# Nanobody variants against *Listeria monocytogenes* acylphosphatase

The target was acylphosphatase from *Listeria monocytogenes* serotype 4b.

Target sequence: MARDTAILRVTGFVQGVGFRYTTKHVAYKYDISGTVKNLDDGSVEIHAIAEEENLNKFIDAIKKGPSPGCRIEHVYIYKGAPVEERKTFDIVY

Starting nanobody (VHH), numbered sequentially along the chain: QLQLVESGGGLVQAGGSLRLSCTASGRADSMGWFRQGPGKEREFVALIFFSDGSIYYADSVKGRFTISRDNAKNTLYLQMNSLKSEDTAVYYCAAHNRDSASSYGFDYWGKGTRVTVSS

Computed backbone of the complex, before any changes:
Amino acid sequence: MARDTAILRVTGFVQGVGFRYTTKHVAYKYDISGTVKNLDDGSVEIHAIAEEENLNKFIDAIKKGPSPGCRIEHVYIYKGAPVEERKTFDIVY
Amino acid sequence: QLQLVESGGGLVQAGGSLRLSCTASGRADSMGWFRQGPGKEREFVALIFFSDGSIYYADSVKGRFTISRDNAKNTLYLQMNSLKSEDTAVYYCAAHNRDSASSYGFDYWGKGTRVTVSS
């Protein structure tokens, strides 16, 4: 079964506001495998693998701001970018 | 509007090397290379984020291709080593910045440069 990949980079007020934990919750809702990580420049990077429909739903949820405390400035979305295969969705450091 | 101009394509023998260049007319937050082989869909080759220098390669080119840039010349490079016949494609430079109308992928594309790898 073919699965699609994406790398997302999310900028704005997105660290220290529950964004990574909410992202993990949304990932489980849509059967997303991958990772979410805070970056030193204040952004958050998400690696995602899923069936195409679920991946699109996940991306839409991220763009809307999955955490009530976050303020998203921009979401860079790179569908087809290589993402290392995983069975789970994990917060990484 | 950001414009991208690729160069460096040509005919090369299998096992050979070629370097592609892409000059951007303005600021980009990320850039990448894509390719489209005969009868195939366009596929991802490489991506670089300029904010932290993170680089990602397609598995099919990892270890053989290297992406790099020259900030002073606003130019992105793709060094292609150990070329194989399956690397034959039109190679496209692509870029994204926060001024684009879309969040999805690269909004700015070059016209492409042709690479032919003969056996």
């Amino acid at each position: 079964m073919a699965r699609d990949t994406a790398i997302l980079r999310v900028t704005g007020f997105v660290q220290g506001v529950g964004f990574r934990y909410t992202t993990k919750h949304v990932a489980y809702k849509y059967d997303i495998s991958g990772t979410v990580k805070n970056l030193d420049d204040g952004s958050v990077e998400i690696h995602a693998i899923a069936e195409e429909e679920n991946l699109n739903k996940f991306i839409d949820a991220i763009k809307k701001g999955p955490s009530p405390g976050c303020r998203i400035e921009h979401v860079y979305i790179y569908k087809g970018a290589p993402v290392e295969e995983r069975k789970t969705f994990d917060i990484v450091y | 509007q950001l414009q991208l101009v690729e160069s460096g394509g040509g005919l090369v023998q299998a096992g050979g090397s070629l370097r592609l260049s892409c000059t951007a007319s303005g600021r980009a937050d990320s850039m990448g290379w894509f390719r489209q082989g005969p009868g195939k869909e366009r596929e991802f080759v490489a991506l670089i984020f300029f904010s932290d220098g993170s680089i990602y390669y397609a598995d099919s080119v990892k270890g053989r291709f290297t992406i790099s840039r020259d900030n002073a010349k606003n130019t992105l490079y793709l060094q292609m080593n150990s070329l194989k016949s399956e690397d034959t494609a039109v190679y496209y430079c692509a870029a994204h910045n926060r001024d684009s109308a879309s969040s999805y992928g690269f909004d700015y594309w070059g016209k492409g440069t042709r690479v032919t790898v003969s056996s």

Every structure and outcome here was computed, and none was measured at the bench.

## 1. F49N and S103H

In the starting nanobody, F49 rested against target I7, R9 and Y78, while S103 hydrogen-bonded to the backbone of target V75 and paired, backbone to backbone, with I77. Mutating both was predicted to be very harmful. The candidate had no reliable binding pose, so its contacts could not be interpreted. Losing the aromatic ring plausibly cost important packing, but the effects of the mutations could not be separated.

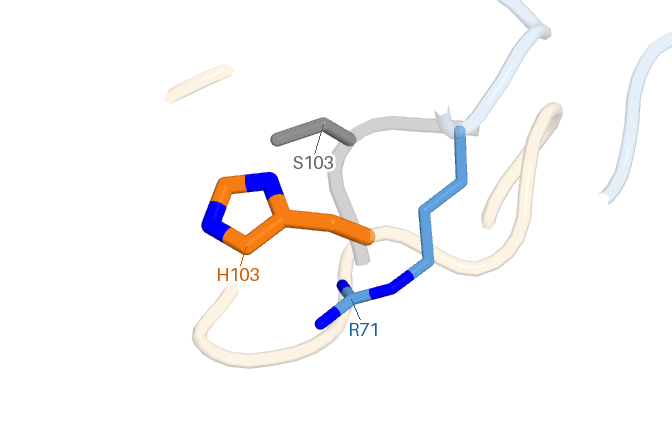
S103H near target R71, with the parent overlaid on the new pose; close-ups show the old side chain in gray, the new one in orange and target residues in blue. Throughout, dashed lines are the polar contacts of just the one model drawn; the text counts only contacts that most of the models share.

## 2. L47F and S103I

Nanobody L47 lay against target Y78, and S103 held the target backbone at V75 and I77. With phenylalanine and isoleucine in their places, predicted affinity was lower. The docking became uncertain, perhaps because one or both larger side chains crowded this target strand.

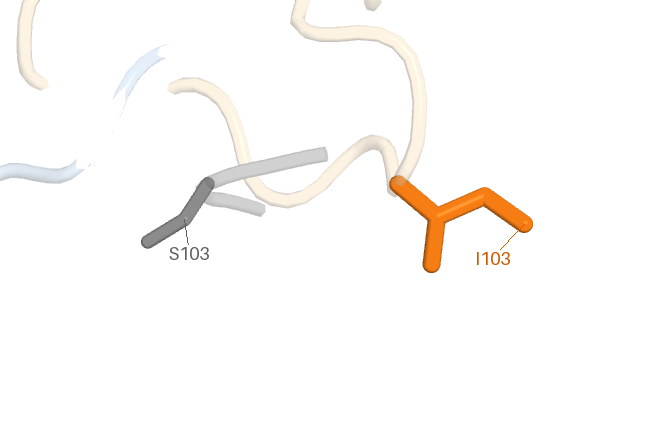
S103I, with the parent overlaid on the new pose and no target residue near enough to draw.

## 3. R98G

Nanobody R98, in the CDR3 loop, formed a salt bridge with target E73 and leaned on H74. Glycine here lowered predicted affinity sharply, and no dependable pose emerged. Deleting the side chain removed the means of making those contacts and may also have loosened the loop.

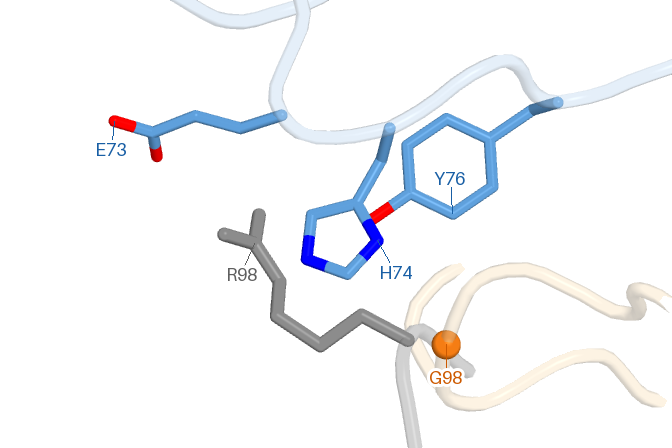
R98G beside target E73, H74 and Y76.

## 4. Y104E

Further along CDR3, Y104 packed against target I59, I77 and K79. Glutamate was predicted to be helpful, and this candidate became the parent sequence. E104 only grazed target I77, and the hydrogen bonds from nanobody H96 to target H74 and from nanobody S103 to target V75 disappeared. These contacts did not explain the gain, although an acid might suit the neighborhood of target K63 and K79.

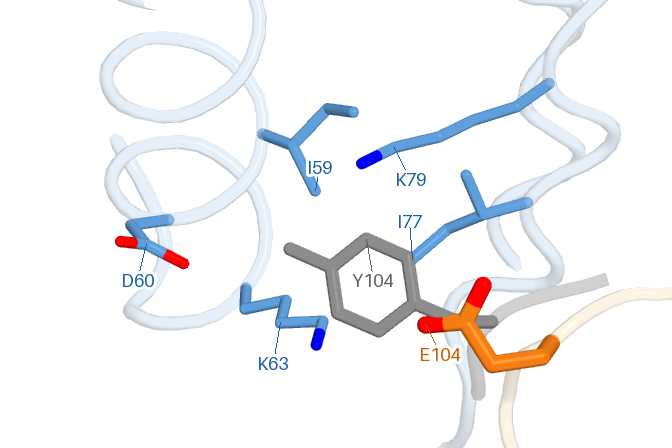
Y104E among target I59, D60, K63, I77 and K79.

## 5. F49N and H96E

Nanobody F49 covered target I7, R9 and Y78, while H96, at the base of CDR3, touched target Y76. Predicted affinity fell far below the parent's when both were replaced, and the nanobody could not be placed with confidence. Sharing F49N with candidate 1 made the lost ring a reasonable suspect, though neither candidate isolated it.

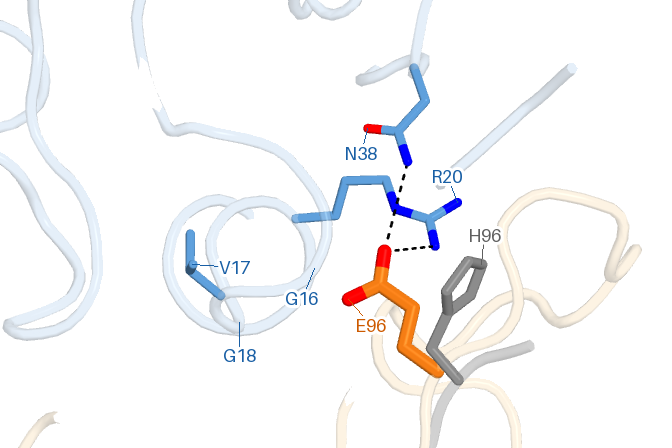
H96E, with the parent overlaid on the new pose, near target G16, V17, G18, R20 and N38.

## 6. S54R

In the nanobody's CDR2 loop, S54 hydrogen-bonded to target R9. The mutation to arginine was predicted to be harmful. R54 sat close to the positive charges of target R9 and K37, and nanobody S51 lost its own hydrogen bond to R9. Repulsion and lost bonding may have outweighed new packing of nanobody F44 on target K79 and a salt bridge from nanobody K62 to target E84.

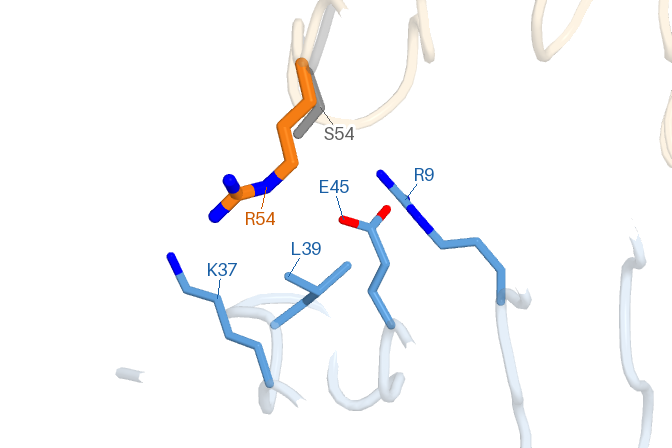
S54R facing target R9, K37, L39 and E45.

## 7. H96D

This candidate exchanged nanobody H96, which rested on target Y76, for aspartate. Predicted affinity came out lower. D96 hydrogen-bonded to target Y78, but nanobody S103 gave up its backbone pairing with target I77 and engaged target K63 instead. Packing also vanished between nanobody F44 and target G80, and between nanobody Y56 and target H47. The new bonds apparently did not repay that wider disturbance.

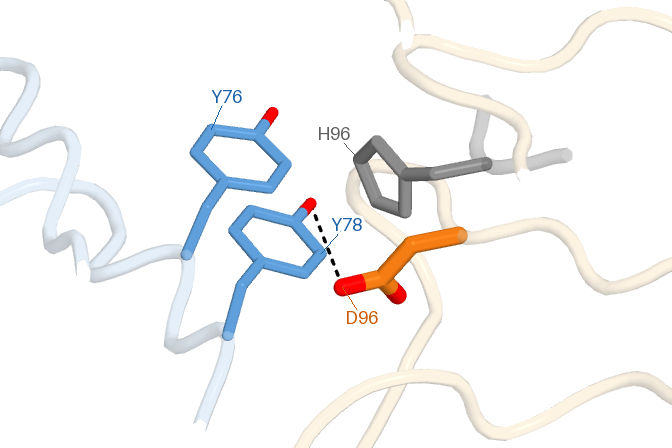
H96D next to target Y76 and Y78.

## 8. H96V

The same nanobody histidine, lying against target Y76, was changed to valine. This was predicted to be strongly harmful. V96 touched both target Y76 and Y78, and nanobody S100 gained a backbone hydrogen bond to target H74. However, nanobody S51, Y56 and S103 lost their respective links to target R9, H47 and the I77 backbone. As in candidate 7, a local gain seemed to come at the expense of the surrounding fit.

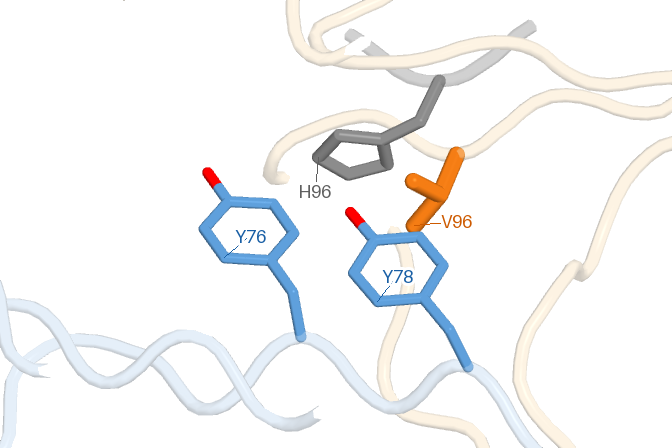
H96V next to target Y76 and Y78.

## 9. S30A and S54R

Nanobody S30, in CDR1, hydrogen-bonded to target Y78, as S54 did to target R9. Together the mutations gave slightly higher predicted affinity, and both entered the parent sequence. A30 packed against target Y78 and nanobody R98 gained contact with target Y76, while R54 again faced target R9 and K37. Since S54R alone had been unfavorable on the same parent, S30A evidently made the difference, perhaps because a methyl group suited the tyrosine ring better than a hydroxyl.

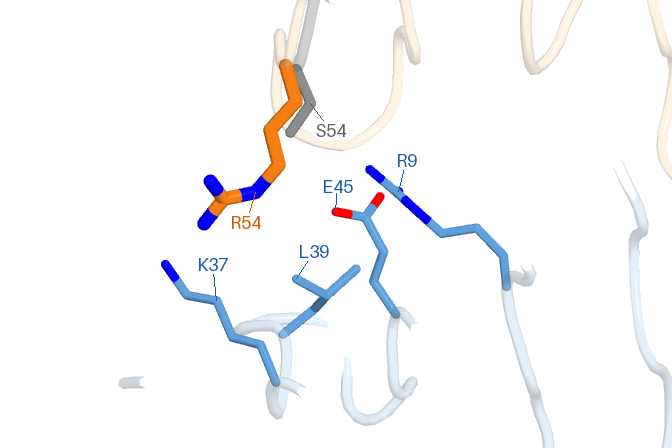
S54R with target R9, K37, L39 and E45.

## 10. F50V and H96D

Nanobody F50 had no consistent target contact, whereas H96 now touched target Y76 and Y78 and hydrogen-bonded to the latter. The pair was predicted to be helpful and was carried forward. V50 likewise stayed off the target, D96 kept the bond and packing with target Y78, and nanobody S51 lost its bond to target R9. Unlike in candidate 7, the pairing of nanobody S103 with target I77 survived. Either F50V or the mutations inherited from candidate 9 may have let the aspartate fit.

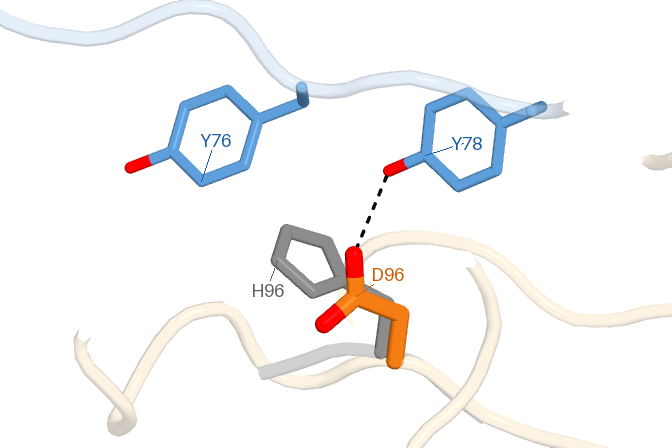
H96D with target Y76 and Y78.

## 11. S51Y and S103Y

Nanobody S51 only brushed target R9, while S103 paired with the backbone of target I77. Tyrosines at both sites made predicted affinity much lower and left the pose unresolved. As in candidates 1 and 2, extra bulk at 103 may have obstructed strand pairing, but each time a second mutation could have been responsible.

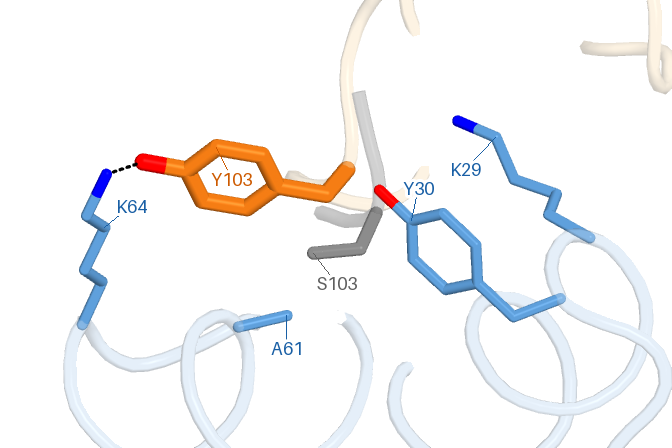
S103Y, with the parent overlaid on the new pose, near target K29, Y30, A61 and K64.

## 12. R54S and E104D

In the parent sequence, R54 lay near target R9 and K37, and E104 rested on target I77. Shortening both was predicted to be probably harmful, so the parent was kept. S54 scarcely reached target R9, and D104 formed a salt bridge with target K79. Nanobody D29 and L47 gained contacts with target Y76 and Y78, respectively, but R98 left target Y76 and S103 lost its backbone bond to target I77. Those losses may have outweighed the better charge matching.

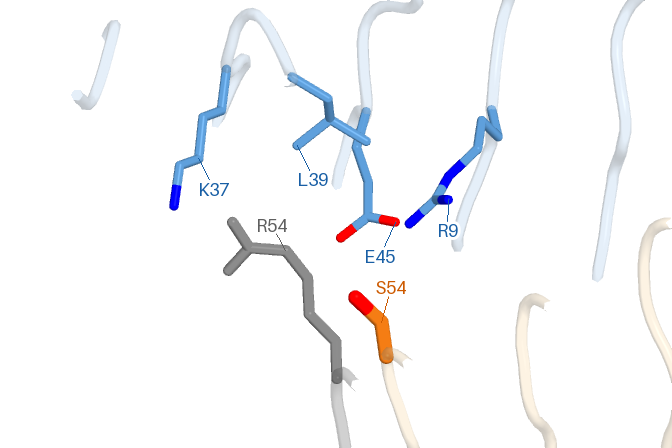
R54S with target R9, K37, L39 and E45.

## 13. D107P

Near the end of the nanobody's CDR3, D107 made no lasting contact with the target. Proline raised predicted affinity and joined the parent sequence. P107 made no lasting contact either, so the interface offered no direct explanation. Because proline restricts the backbone, it might have steadied the neighboring stretch that paired with the target strand.

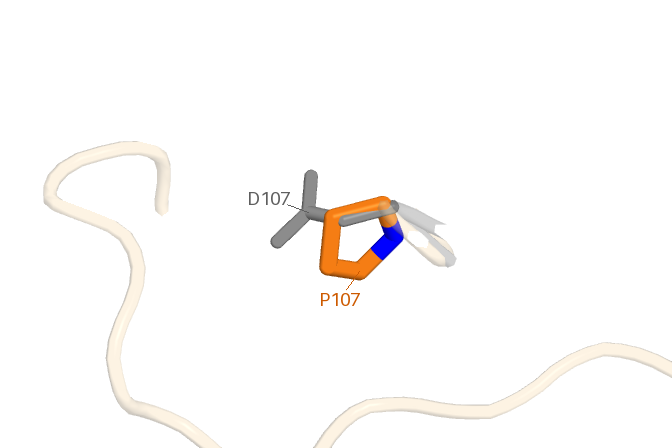
D107P, with no target residue near enough to draw.

## 14. A30M and R54I

Nanobody A30 sat against target Y78, and R54 lay beside target R9 and K37. These hydrophobic replacements were predicted to be severely harmful. No trustworthy pose remained. Methionine may have been too large for the space beside target Y78, although isoleucine in CDR2 could also have contributed.

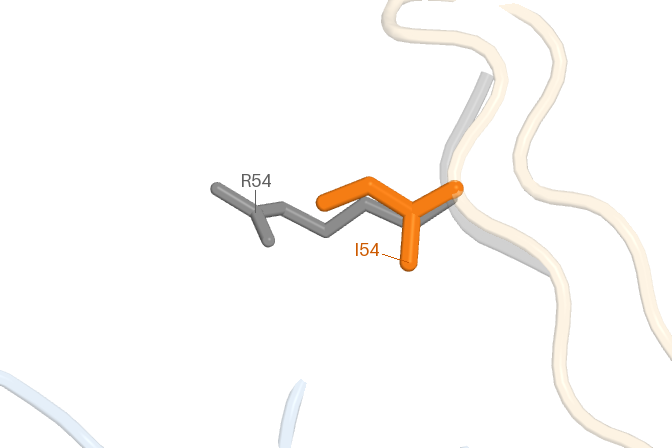
R54I, with the parent overlaid on the new pose and no target residue within drawing range.

## 15. Y56L and E104L

Nanobody Y56 packed against target I7, H47 and P82 and hydrogen-bonded to E45. Nanobody E104 touched target I77 and, in this parent, formed a salt bridge with K79. With leucine at both positions, predicted affinity was far lower, and the binding mode became unclear. Leucine could supply neither polar interaction, which offered a likely reason without showing which mutation mattered more.

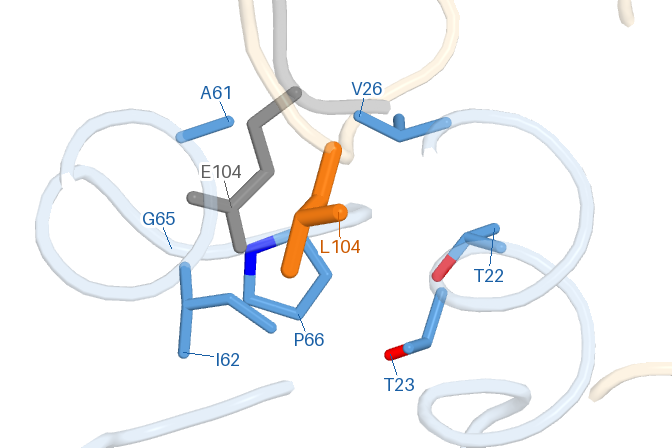
E104L, with the parent overlaid on the new pose, near target T22, T23, V26, A61, I62, G65 and P66.

## 16. A30S and R54T

This candidate changed nanobody A30, against target Y78, and R54, near target R9 and K37. Predicted affinity dropped steeply. S30 hydrogen-bonded to target Y78, T54 hardly met target R9, and the pose moved. Nanobody D29 and L47 picked up target Y76 and Y78, respectively, but F44 lost target G80 and F49 lost target I7. The displaced aromatic packing plausibly cost more than the new contacts and reduced repulsion returned.

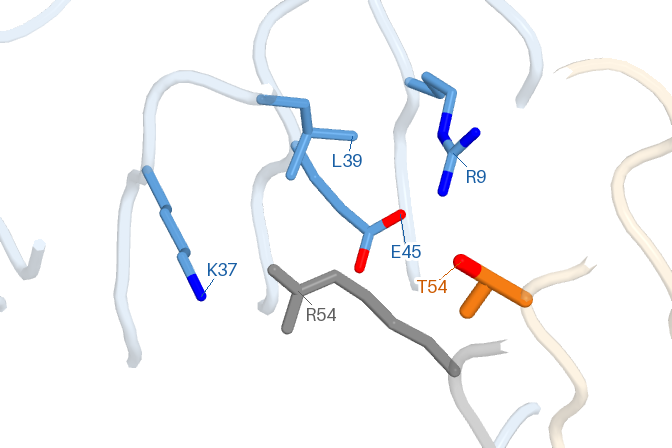
R54T with target R9, K37, L39 and E45.

## 17. A101G

Nanobody A101 lay in CDR3 without a persistent target contact. Glycine was predicted to be harmless but no real improvement, and the parent sequence stayed unchanged. G101 did not engage the target either, suggesting that the methyl group mattered little.

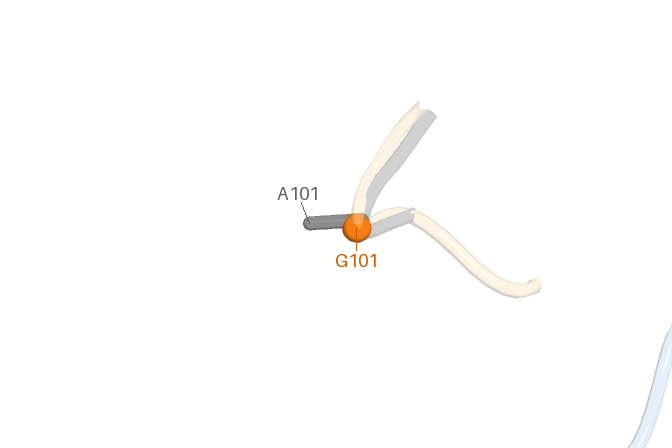
A101G, with no target residue close enough to show.

## 18. I55A

Nanobody I55 sat between R54 and Y56 but had no stable target contact of its own. Trimming it to alanine was predicted to be helpful, and the mutation was kept. A55 also stayed off the target, and nanobody Y56 lost its contact with target P82. The contacts did not account for the gain, which might have reflected a change in how CDR2 settled.

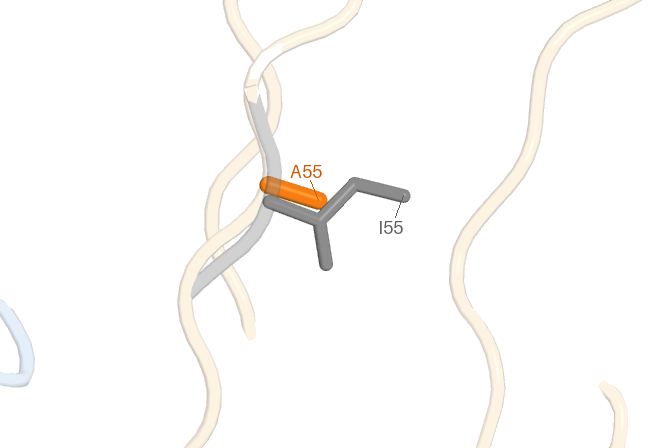
I55A, with no target residue close enough to show.

## The resulting design and the target's preferences

Candidate 18 was the best overall, with far higher predicted affinity than the start and a confidently modelled interface. It carried S30A, F50V, S54R, I55A, H96D, Y104E and D107P.

Final sequence: QLQLVESGGGLVQAGGSLRLSCTASGRADAMGWFRQGPGKEREFVALIFVSDGRAYYADSVKGRFTISRDNAKNTLYLQMNSLKSEDTAVYYCAADNRDSASSEGFPYWGKGTRVTVSS

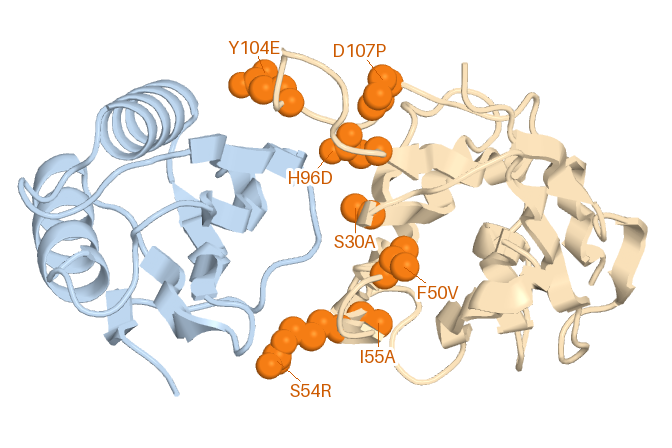
The final complex, with the target in pale blue, the nanobody in pale orange and the side chains that differ from the start as orange spheres.

The predictions favored a binder that paired its CDR3 backbone with the target strand around I77, using small residues, S103 and G105. Target Y78 was a packing hub, surrounded by nanobody A30, F49, D96 and F106. Aromatic side chains carried much of the adjoining surface: nanobody F49 also covered target I7 and R9, F44 lay on the target loop from G80 to P82, and Y56 met target I7 and H47 while hydrogen-bonding to E45.

Charge preferences depended on context. Nanobody D52 formed a salt bridge with target R9, glutamate was favored over tyrosine at nanobody 104, and arginine over glycine at 98. Nanobody R54 and D96 were each unfavorable when introduced alone and were kept only alongside other mutations, with R54 finally resting on target L39 despite the positive charges nearby. Away from direct contact, the predictions preferred proline at nanobody 107 and alanine at 55.

The combinations to avoid were those that enlarged nanobody 30 or 103 or removed the rings at 49 or 56, although none of those changes was tested alone. Extra hydrogen bonds or salt bridges did not raise predicted affinity when the backbone pairing with target I77 or the aromatic packing was disturbed along the way.